The target is a leucine rich repeat variant from Candidatus Jorgensenbacteria.

Target sequence: MSAEELEKLVKDPDEEVRAKVAADGNLSIGQLRQLAQDESALVRCAIPVNENVTPEVLMLLIEDKEWEARWAVANSQNASIEILRKLVNDEVEPVRTSAQEHINYLSKQKRGNRF

Starting nanobody, numbered sequentially along the chain: EVQLLESGGGLVQAGDSLRLSCAASGRTFELRGMGWFRQAPGKEREFVAAISLRPAITYYADSVKGRFTISRDNAKNTVYLQMNSLKPEDTAIYYCAASFLVIERYLPRPRLYTYWGQGTQVTVSS

Predicted structure:
Amino acid sequence: MSAEELEKLVKDPDEEVRAKVAADGNLSIGQLRQLAQDESALVRCAIPVNENVTPEVLMLLIEDKEWEARWAVANSQNASIEILRKLVNDEVEPVRTSAQEHINYLSKQKRGNRF
Amino acid sequence: EVQLLESGGGLVQAGDSLRLSCAASGRTFELRGMGWFRQAPGKEREFVAAISLRPAITYYADSVKGRFTISRDNAKNTVYLQMNSLKPEDTAIYYCAASFLVIERYLPRPRLYTYWGQGTQVTVSS
């Protein structure tokens, strides 16, 4: 998909089109940052799924008013331990549980990789 | 890319039970939820049930609450739909669906599910 086609989808008036490209698009960090601040909760929840998402972009979502967005951050494969430690104290139980399980997963991988 | 393989459909009588299975394979780590939709002849595809994957949270359409139970076997990446007290109005093609997103108010929307199974027919005769 061309950069021109991606930019059109990022600005599409339909939130479902924007959410699909937020999750699956080969987006620049600028486009990811833009969609992480989208008016639609559906779009913001899709950002943590994106392969190119960074901890910087995920930090925009850790205090999102929609708990499902914070939950998506806790489950993102690109979430840093710093981010996850903030989410283990979240007011919403699924967010706390997902963050703790993710921390446990990363701790096991870190031990295996070192030795 | 995720592939979904459904099984367990069939012809039964009202009051009977059936159990549907949906096995997911491929890039499954990124999945956040799986669920079931159904489509009767001449009707739109409608939401039946969904389950989130970490942690497991279940969601049901009002029409099936108390009769259907969705569950997951994490080790097999398989989701089940136990359908009890079946009625003729439950007759439909049942589709498994999978999503990278779980937002409760969006779960009934078929367009938000990225992957779909081929469907399995459930027929409930009176």

All structures and binding changes here are computed predictions, not measurements.

## Step 1: I103S

The binder's Ile103, in CDR3, rests against the target's Leu42 and Cys45. What does I103S do?

It is expected to hurt, so the starting design remains the incumbent, the best so far. The variant has no reliable pose; a small, polar serine probably cannot cover this hydrophobic patch.

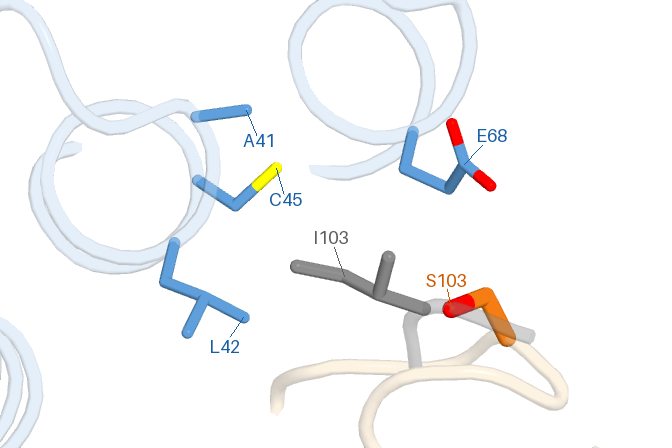
I103S, with the old side chain gray, the new one orange, and target residues Ala41, Leu42, Cys45 and Glu68 blue. In every panel, a dashed line is a polar contact in that particular model; the description keeps to bonds found in a majority of the models.

## Step 2: Four CDR3 replacements

The binder's Phe100 touches target Val49, Val102 meets target Trp71, Arg109 pairs with target Glu15 and Glu16, and Leu112 grazes target Leu42. How do F100R, V102I, R109Y and L112K fare together?

The calculation disfavors them, and the incumbent stays. The variant cannot be placed with confidence. Losing the arginine's salt bridges may contribute, but no replacement is isolated here.

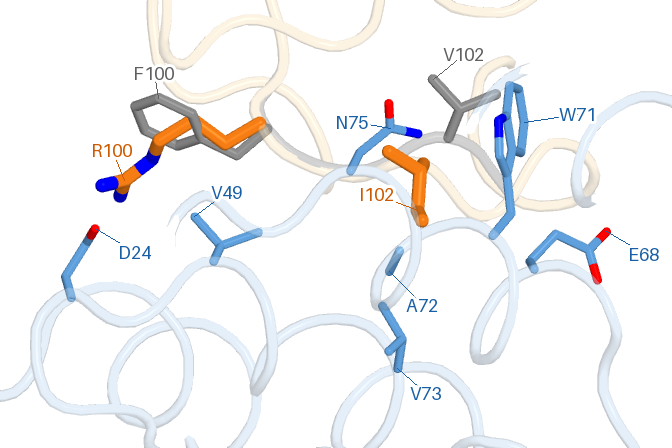
V102I and F100R laid onto the earlier pose, near target Asp24, Val49 and Trp71.

## Step 3: V102F

Binder Val102 lies against the target's Trp71. What follows from V102F?

The replacement is predicted to be beneficial and joins the incumbent. Phenylalanine keeps the contact, and binder Arg54 gains a hydrogen bond to target Asn75. An aromatic ring plausibly covers the broad tryptophan better than valine does.

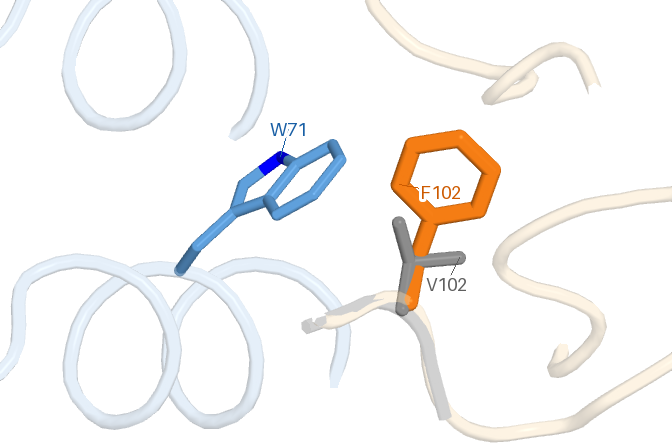
V102F beside target Trp71.

## Step 4: F29I

In the incumbent, Phe29 of CDR1 contacts the target's His102 and Tyr105. Does F29I matter?

It is predicted to be neutral and is not kept. Isoleucine only brushes target Gln77 and Phe115, suggesting that the ring's contacts contribute little.

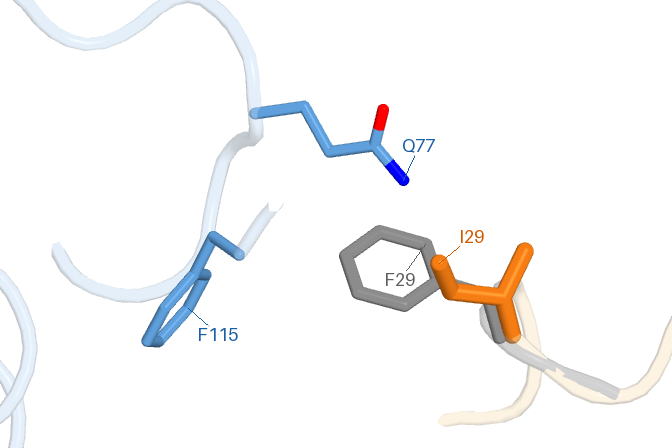
F29I, with the old binder laid onto the new pose, near target Gln77 and Phe115.

## Step 5: F100Q

Binder Phe100 sits against target Val49. What happens with the polar replacement F100Q?

It is expected to help greatly and is carried forward. Glutamine still meets Val49, while binder Phe29 and Arg54 gain contacts with target Arg114 and Phe115, respectively. With the target's acidic Asp24 nearby, an amide may suit this site better than a hydrophobic ring.

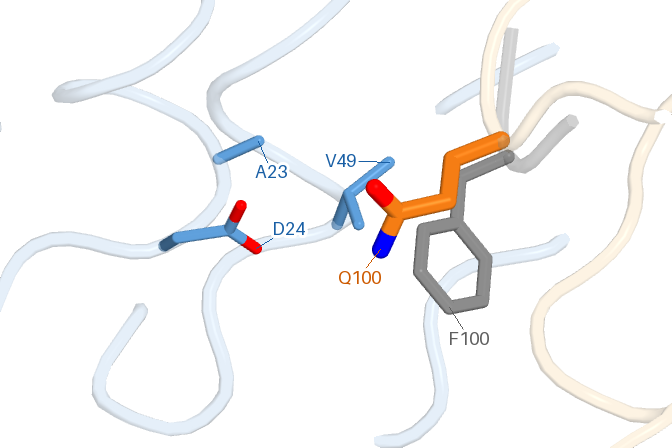
F100Q among target Ala23, Asp24 and Val49.

## Step 6: Replacements in all three loops

Binder Arg32 and Arg54 both hydrogen-bond to target Asn75. Arg54 also touches target Phe115 and bonds through its backbone to target Trp71 and Ser98. Binder Ser52 meets that tryptophan, while Pro110 has no steady partner. What do R32K, S52I, R54S and P110E do together?

They are strongly disfavored by the calculation and dropped. Lysine and isoleucine keep the packing, but those hydrogen bonds vanish, as does a salt bridge from binder Arg27 to target Glu51. The lost polar network may be responsible, though blame cannot be assigned to one replacement.

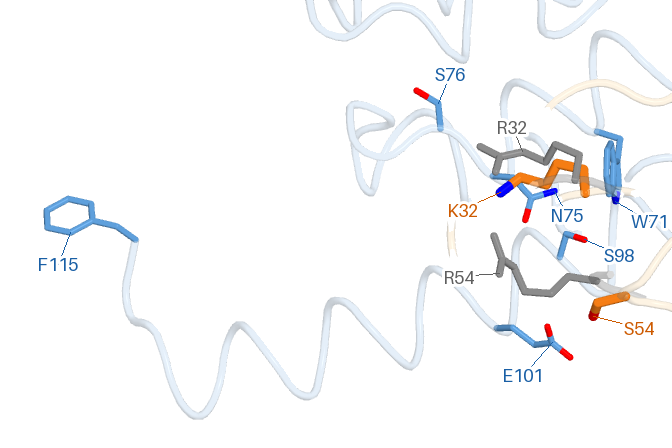
R54S and R32K near target Trp71, Asn75, Ser98 and Phe115.

## Step 7: I103L

Binder Ile103 now touches target Leu42, Cys45 and Glu68. How does its isomer fare in I103L?

The change is predicted to be deleterious, so isoleucine stays. Leucine keeps those partners and adds target Ala41; the contacts do not explain the result.

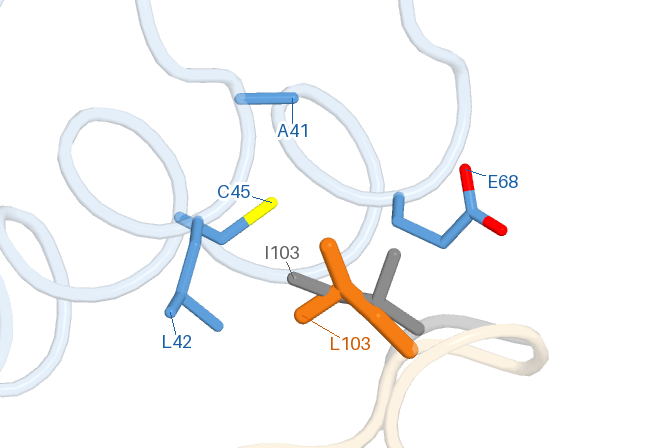
I103L with target Ala41, Leu42, Cys45 and Glu68.

## Step 8: R109Y

Binder Arg109 forms salt bridges with target Glu15 and Glu16. What does R109Y do alone?

It is expected to hurt badly and is discarded. Tyrosine only grazes Glu16, and the binder's contacts with target Arg114 and Phe115 disappear. The acidic pair likely needs a positive partner.

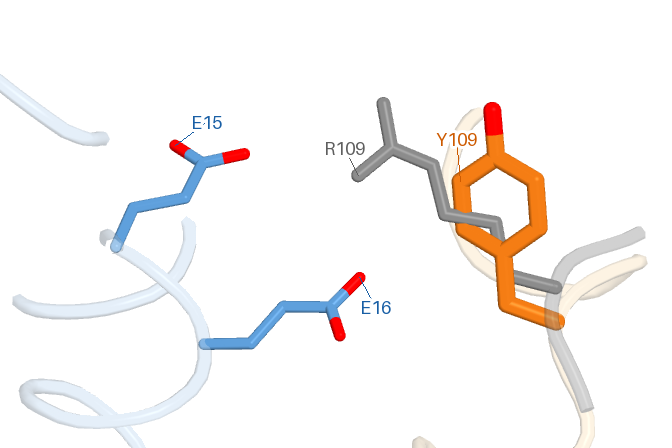
R109Y beside target Glu15 and Glu16.

## Step 9: E104Y

Glu104 in CDR3 makes only glancing contact with the target's Glu68. What comes of removing its charge with E104Y?

The calculation strongly disfavors it, leaving the incumbent in place. Tyrosine hardly engages Glu68 either. Binder Phe29 shifts from target Arg114 to Gln77, and binder Arg54 loses target Phe115, so the bulky ring may disturb the wider fit.

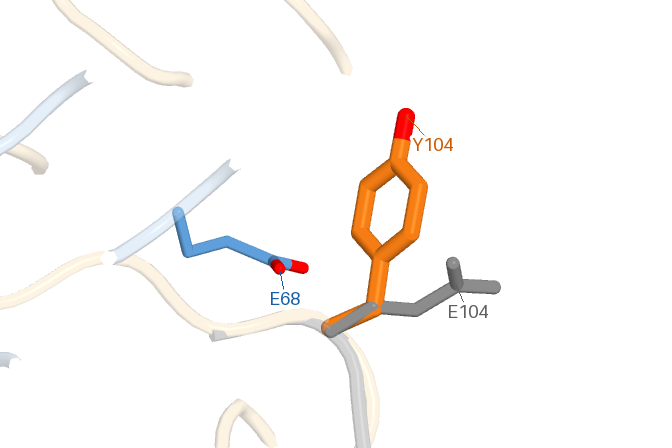
E104Y next to target Glu68.

## Step 10: I57L

Ile57 in CDR2 leans on target Trp67 and Pro94. Does I57L make a difference?

Predicted binding is about the same, and the incumbent stands. Leucine keeps both contacts, and binder Glu104 gains a backbone hydrogen bond to target Glu68. The patch seems to accept either aliphatic shape.

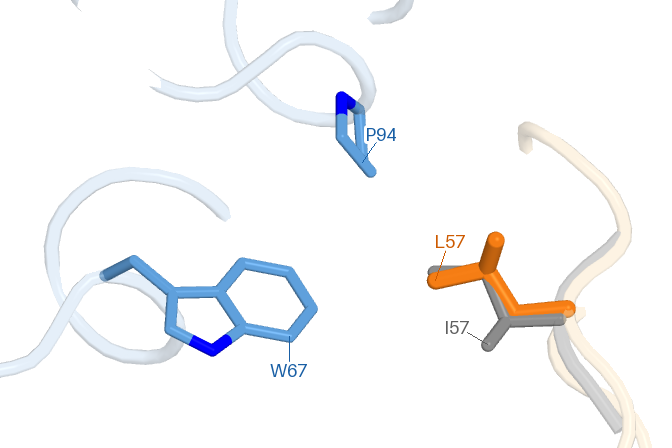
I57L against target Trp67 and Pro94.

## Step 11: P55I

Pro55 in CDR2 nestles against target Pro94 and Thr97. What is the effect of P55I?

It is predicted to be highly deleterious, and proline stays. No dependable pose emerges. Proline restricts the backbone and may hold the loop in a shape that isoleucine cannot maintain.

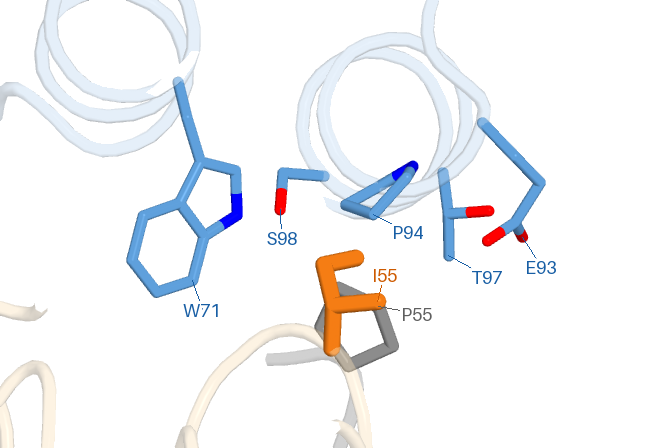
P55I laid onto the earlier pose, near target Trp71, Pro94 and Thr97.

## Step 12: Paired replacements in CDR2 and CDR3

Binder Ser52 touches target Trp71, and Ile57 meets target Trp67 and Pro94. Binder Leu101 contacts target Leu42 and Ala46, while Ile103 contacts target Leu42, Cys45 and Glu68. How do S52A, I57L, L101V and I103L fare together?

The set is favored by the calculation and becomes the incumbent. Binder Val101 now covers target Cys45 and Ala46, Leu103 trades target Cys45 for Ala41, Leu57 keeps its partners, and Ala52 only skims the tryptophan. Elsewhere, binder Arg32 reaches target Val49, and the backbone of binder Glu104 bonds to target Glu68.

Alone, I103L is predicted to hurt and I57L to be neutral. Positions 101 and 103 may repack jointly, but no single replacement can take the credit.

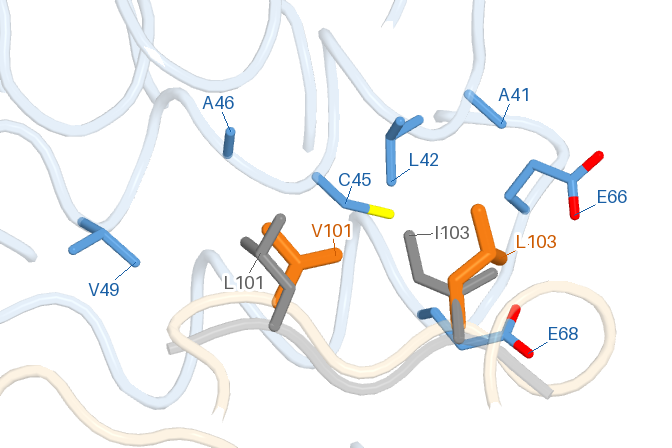
I103L and L101V with target Ala41, Leu42, Cys45, Ala46 and Glu68.

## Step 13: Y106N

Tyr106 in CDR3 hydrogen-bonds to target Glu15 and lies against both it and target Leu42. What does Y106N do?

It is expected to hurt and is not adopted. Asparagine loses the bond and scarcely reaches Leu42, probably because it is too short. Binder Phe102 gains target Trp67 and Glu68, while binder Leu57 loses Trp67.

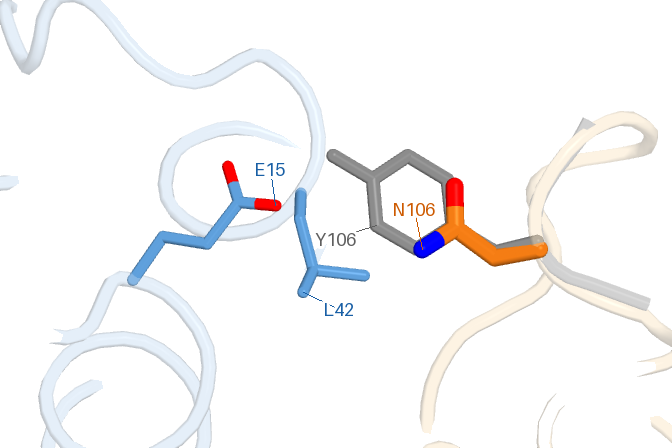
Y106N near target Glu15 and Leu42.

## Step 14: E30S

Glu30 in CDR1 sits close to the like-charged target Asp24. How does E30S fare?

The calculation is indifferent, so glutamate stays. Serine brushes target Val49; binder Arg54 gains a bond to the backbone of target Phe115, while binder Arg109 loses its bridge to target Glu15. The repulsion may be mild, or the changes may cancel.

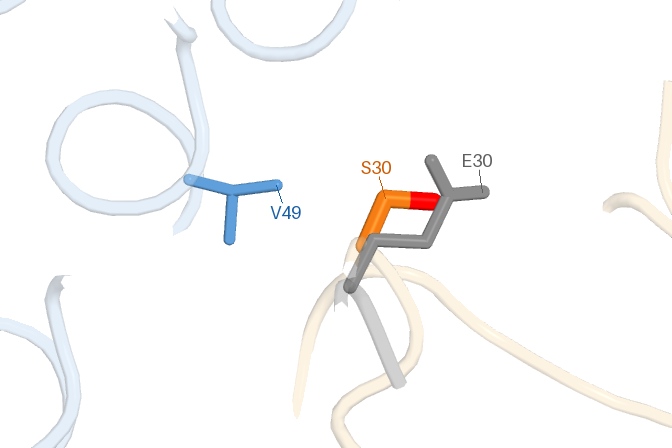
E30S near target Val49.

## Step 15: R32M

Arg32 in CDR1 contacts target Val49, Trp71 and Asn75, and bonds to the backbone of Asn75. What follows from R32M?

It is predicted to be neutral and is left out. Methionine lies against target Trp71, Ala72 and Asn75, and binder Arg54 adds a backbone bond to Asn75. Packing seems to matter more than charge here.

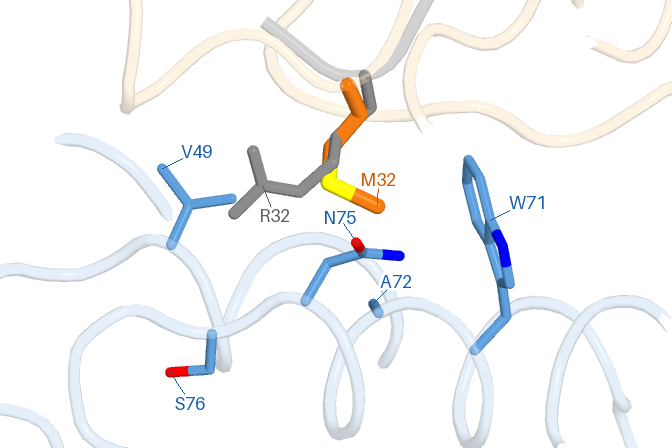
R32M among target Val49, Trp71, Ala72 and Asn75.

## Step 16: Positions 57, 104, 109 and 112

Binder Leu57 touches target Trp67 and Pro94, Glu104 bonds through its backbone to target Glu68, Arg109 bridges target Glu15 and Glu16, and Leu112 grazes target Leu42. What do L57Y, E104N, R109M and L112I do together?

They are expected to hurt severely, and the incumbent holds. Asparagine keeps the backbone bond and isoleucine settles against Leu42, but tyrosine loses Pro94, methionine forms no salt bridges, and binder Arg32 leaves target Asn75. The lost positive charge is a likely contributor, given step 8, but is not isolated.

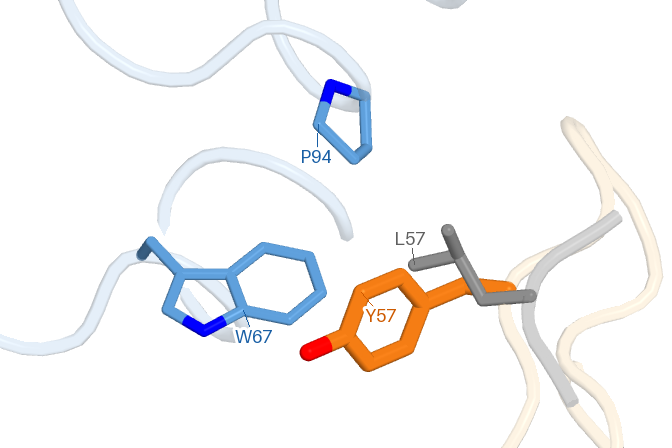
L57Y with target Trp67 and Pro94.

## Step 17: R111K

Arg111 in CDR3 forms salt bridges with target Asp14 and Glu16. Does R111K matter?

Little change in binding is predicted, and arginine stays. Lysine loses Asp14 but keeps the bridge and packing with Glu16, which appear to be enough.

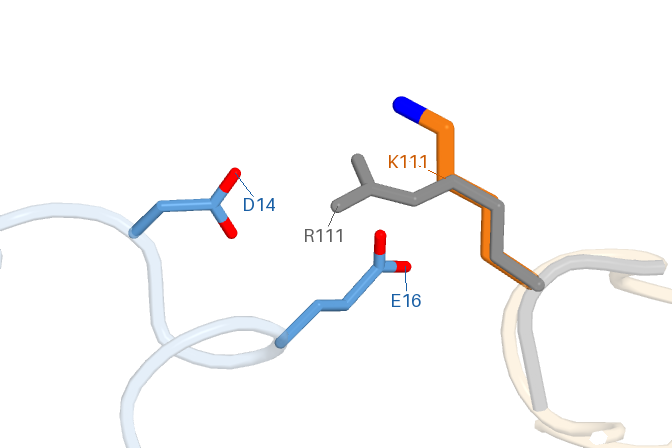
R111K beside target Asp14 and Glu16.

## What the target wants

The best design is the incumbent from step 12, carrying S52A, I57L, F100Q, L101V, V102F and I103L. It has a confidently modelled interface and is strongly favored over the start by the calculation.

Final sequence: EVQLLESGGGLVQAGDSLRLSCAASGRTFELRGMGWFRQAPGKEREFVAAIALRPALTYYADSVKGRFTISRDNAKNTVYLQMNSLKPEDTAIYYCAASQVFLERYLPRPRLYTYWGQGTQVTVSS

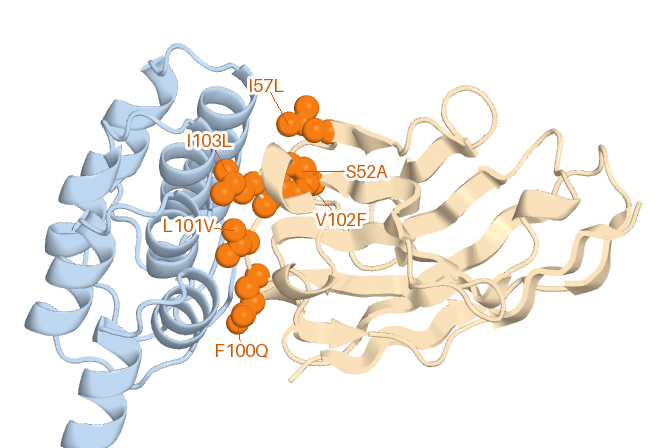
The final complex, with the target pale blue, the binder pale orange, and side chains that differ from the start as orange spheres.

The predictions favor a CDR3 with aliphatic residues at 101 and 103, best judged together, over the target's Ala41, Leu42, Cys45 and Ala46, and phenylalanine at 102 on target Trp71. They prefer glutamine at 100, which in the final model hydrogen-bonds to target Asp24. The target's acidic Asp14, Glu15 and Glu16 are best met by binder Tyr106, Arg109 and either arginine or lysine at 111. In CDR2, the predictions favor Pro55, leucine or isoleucine at 57 and, less certainly, Arg54. Binder positions 29, 30 and 32 appear more tolerant.

The calculation advises against small polar residues at 103 or 106, tyrosine at 104, isoleucine at 55, and giving up the positive charge at 109.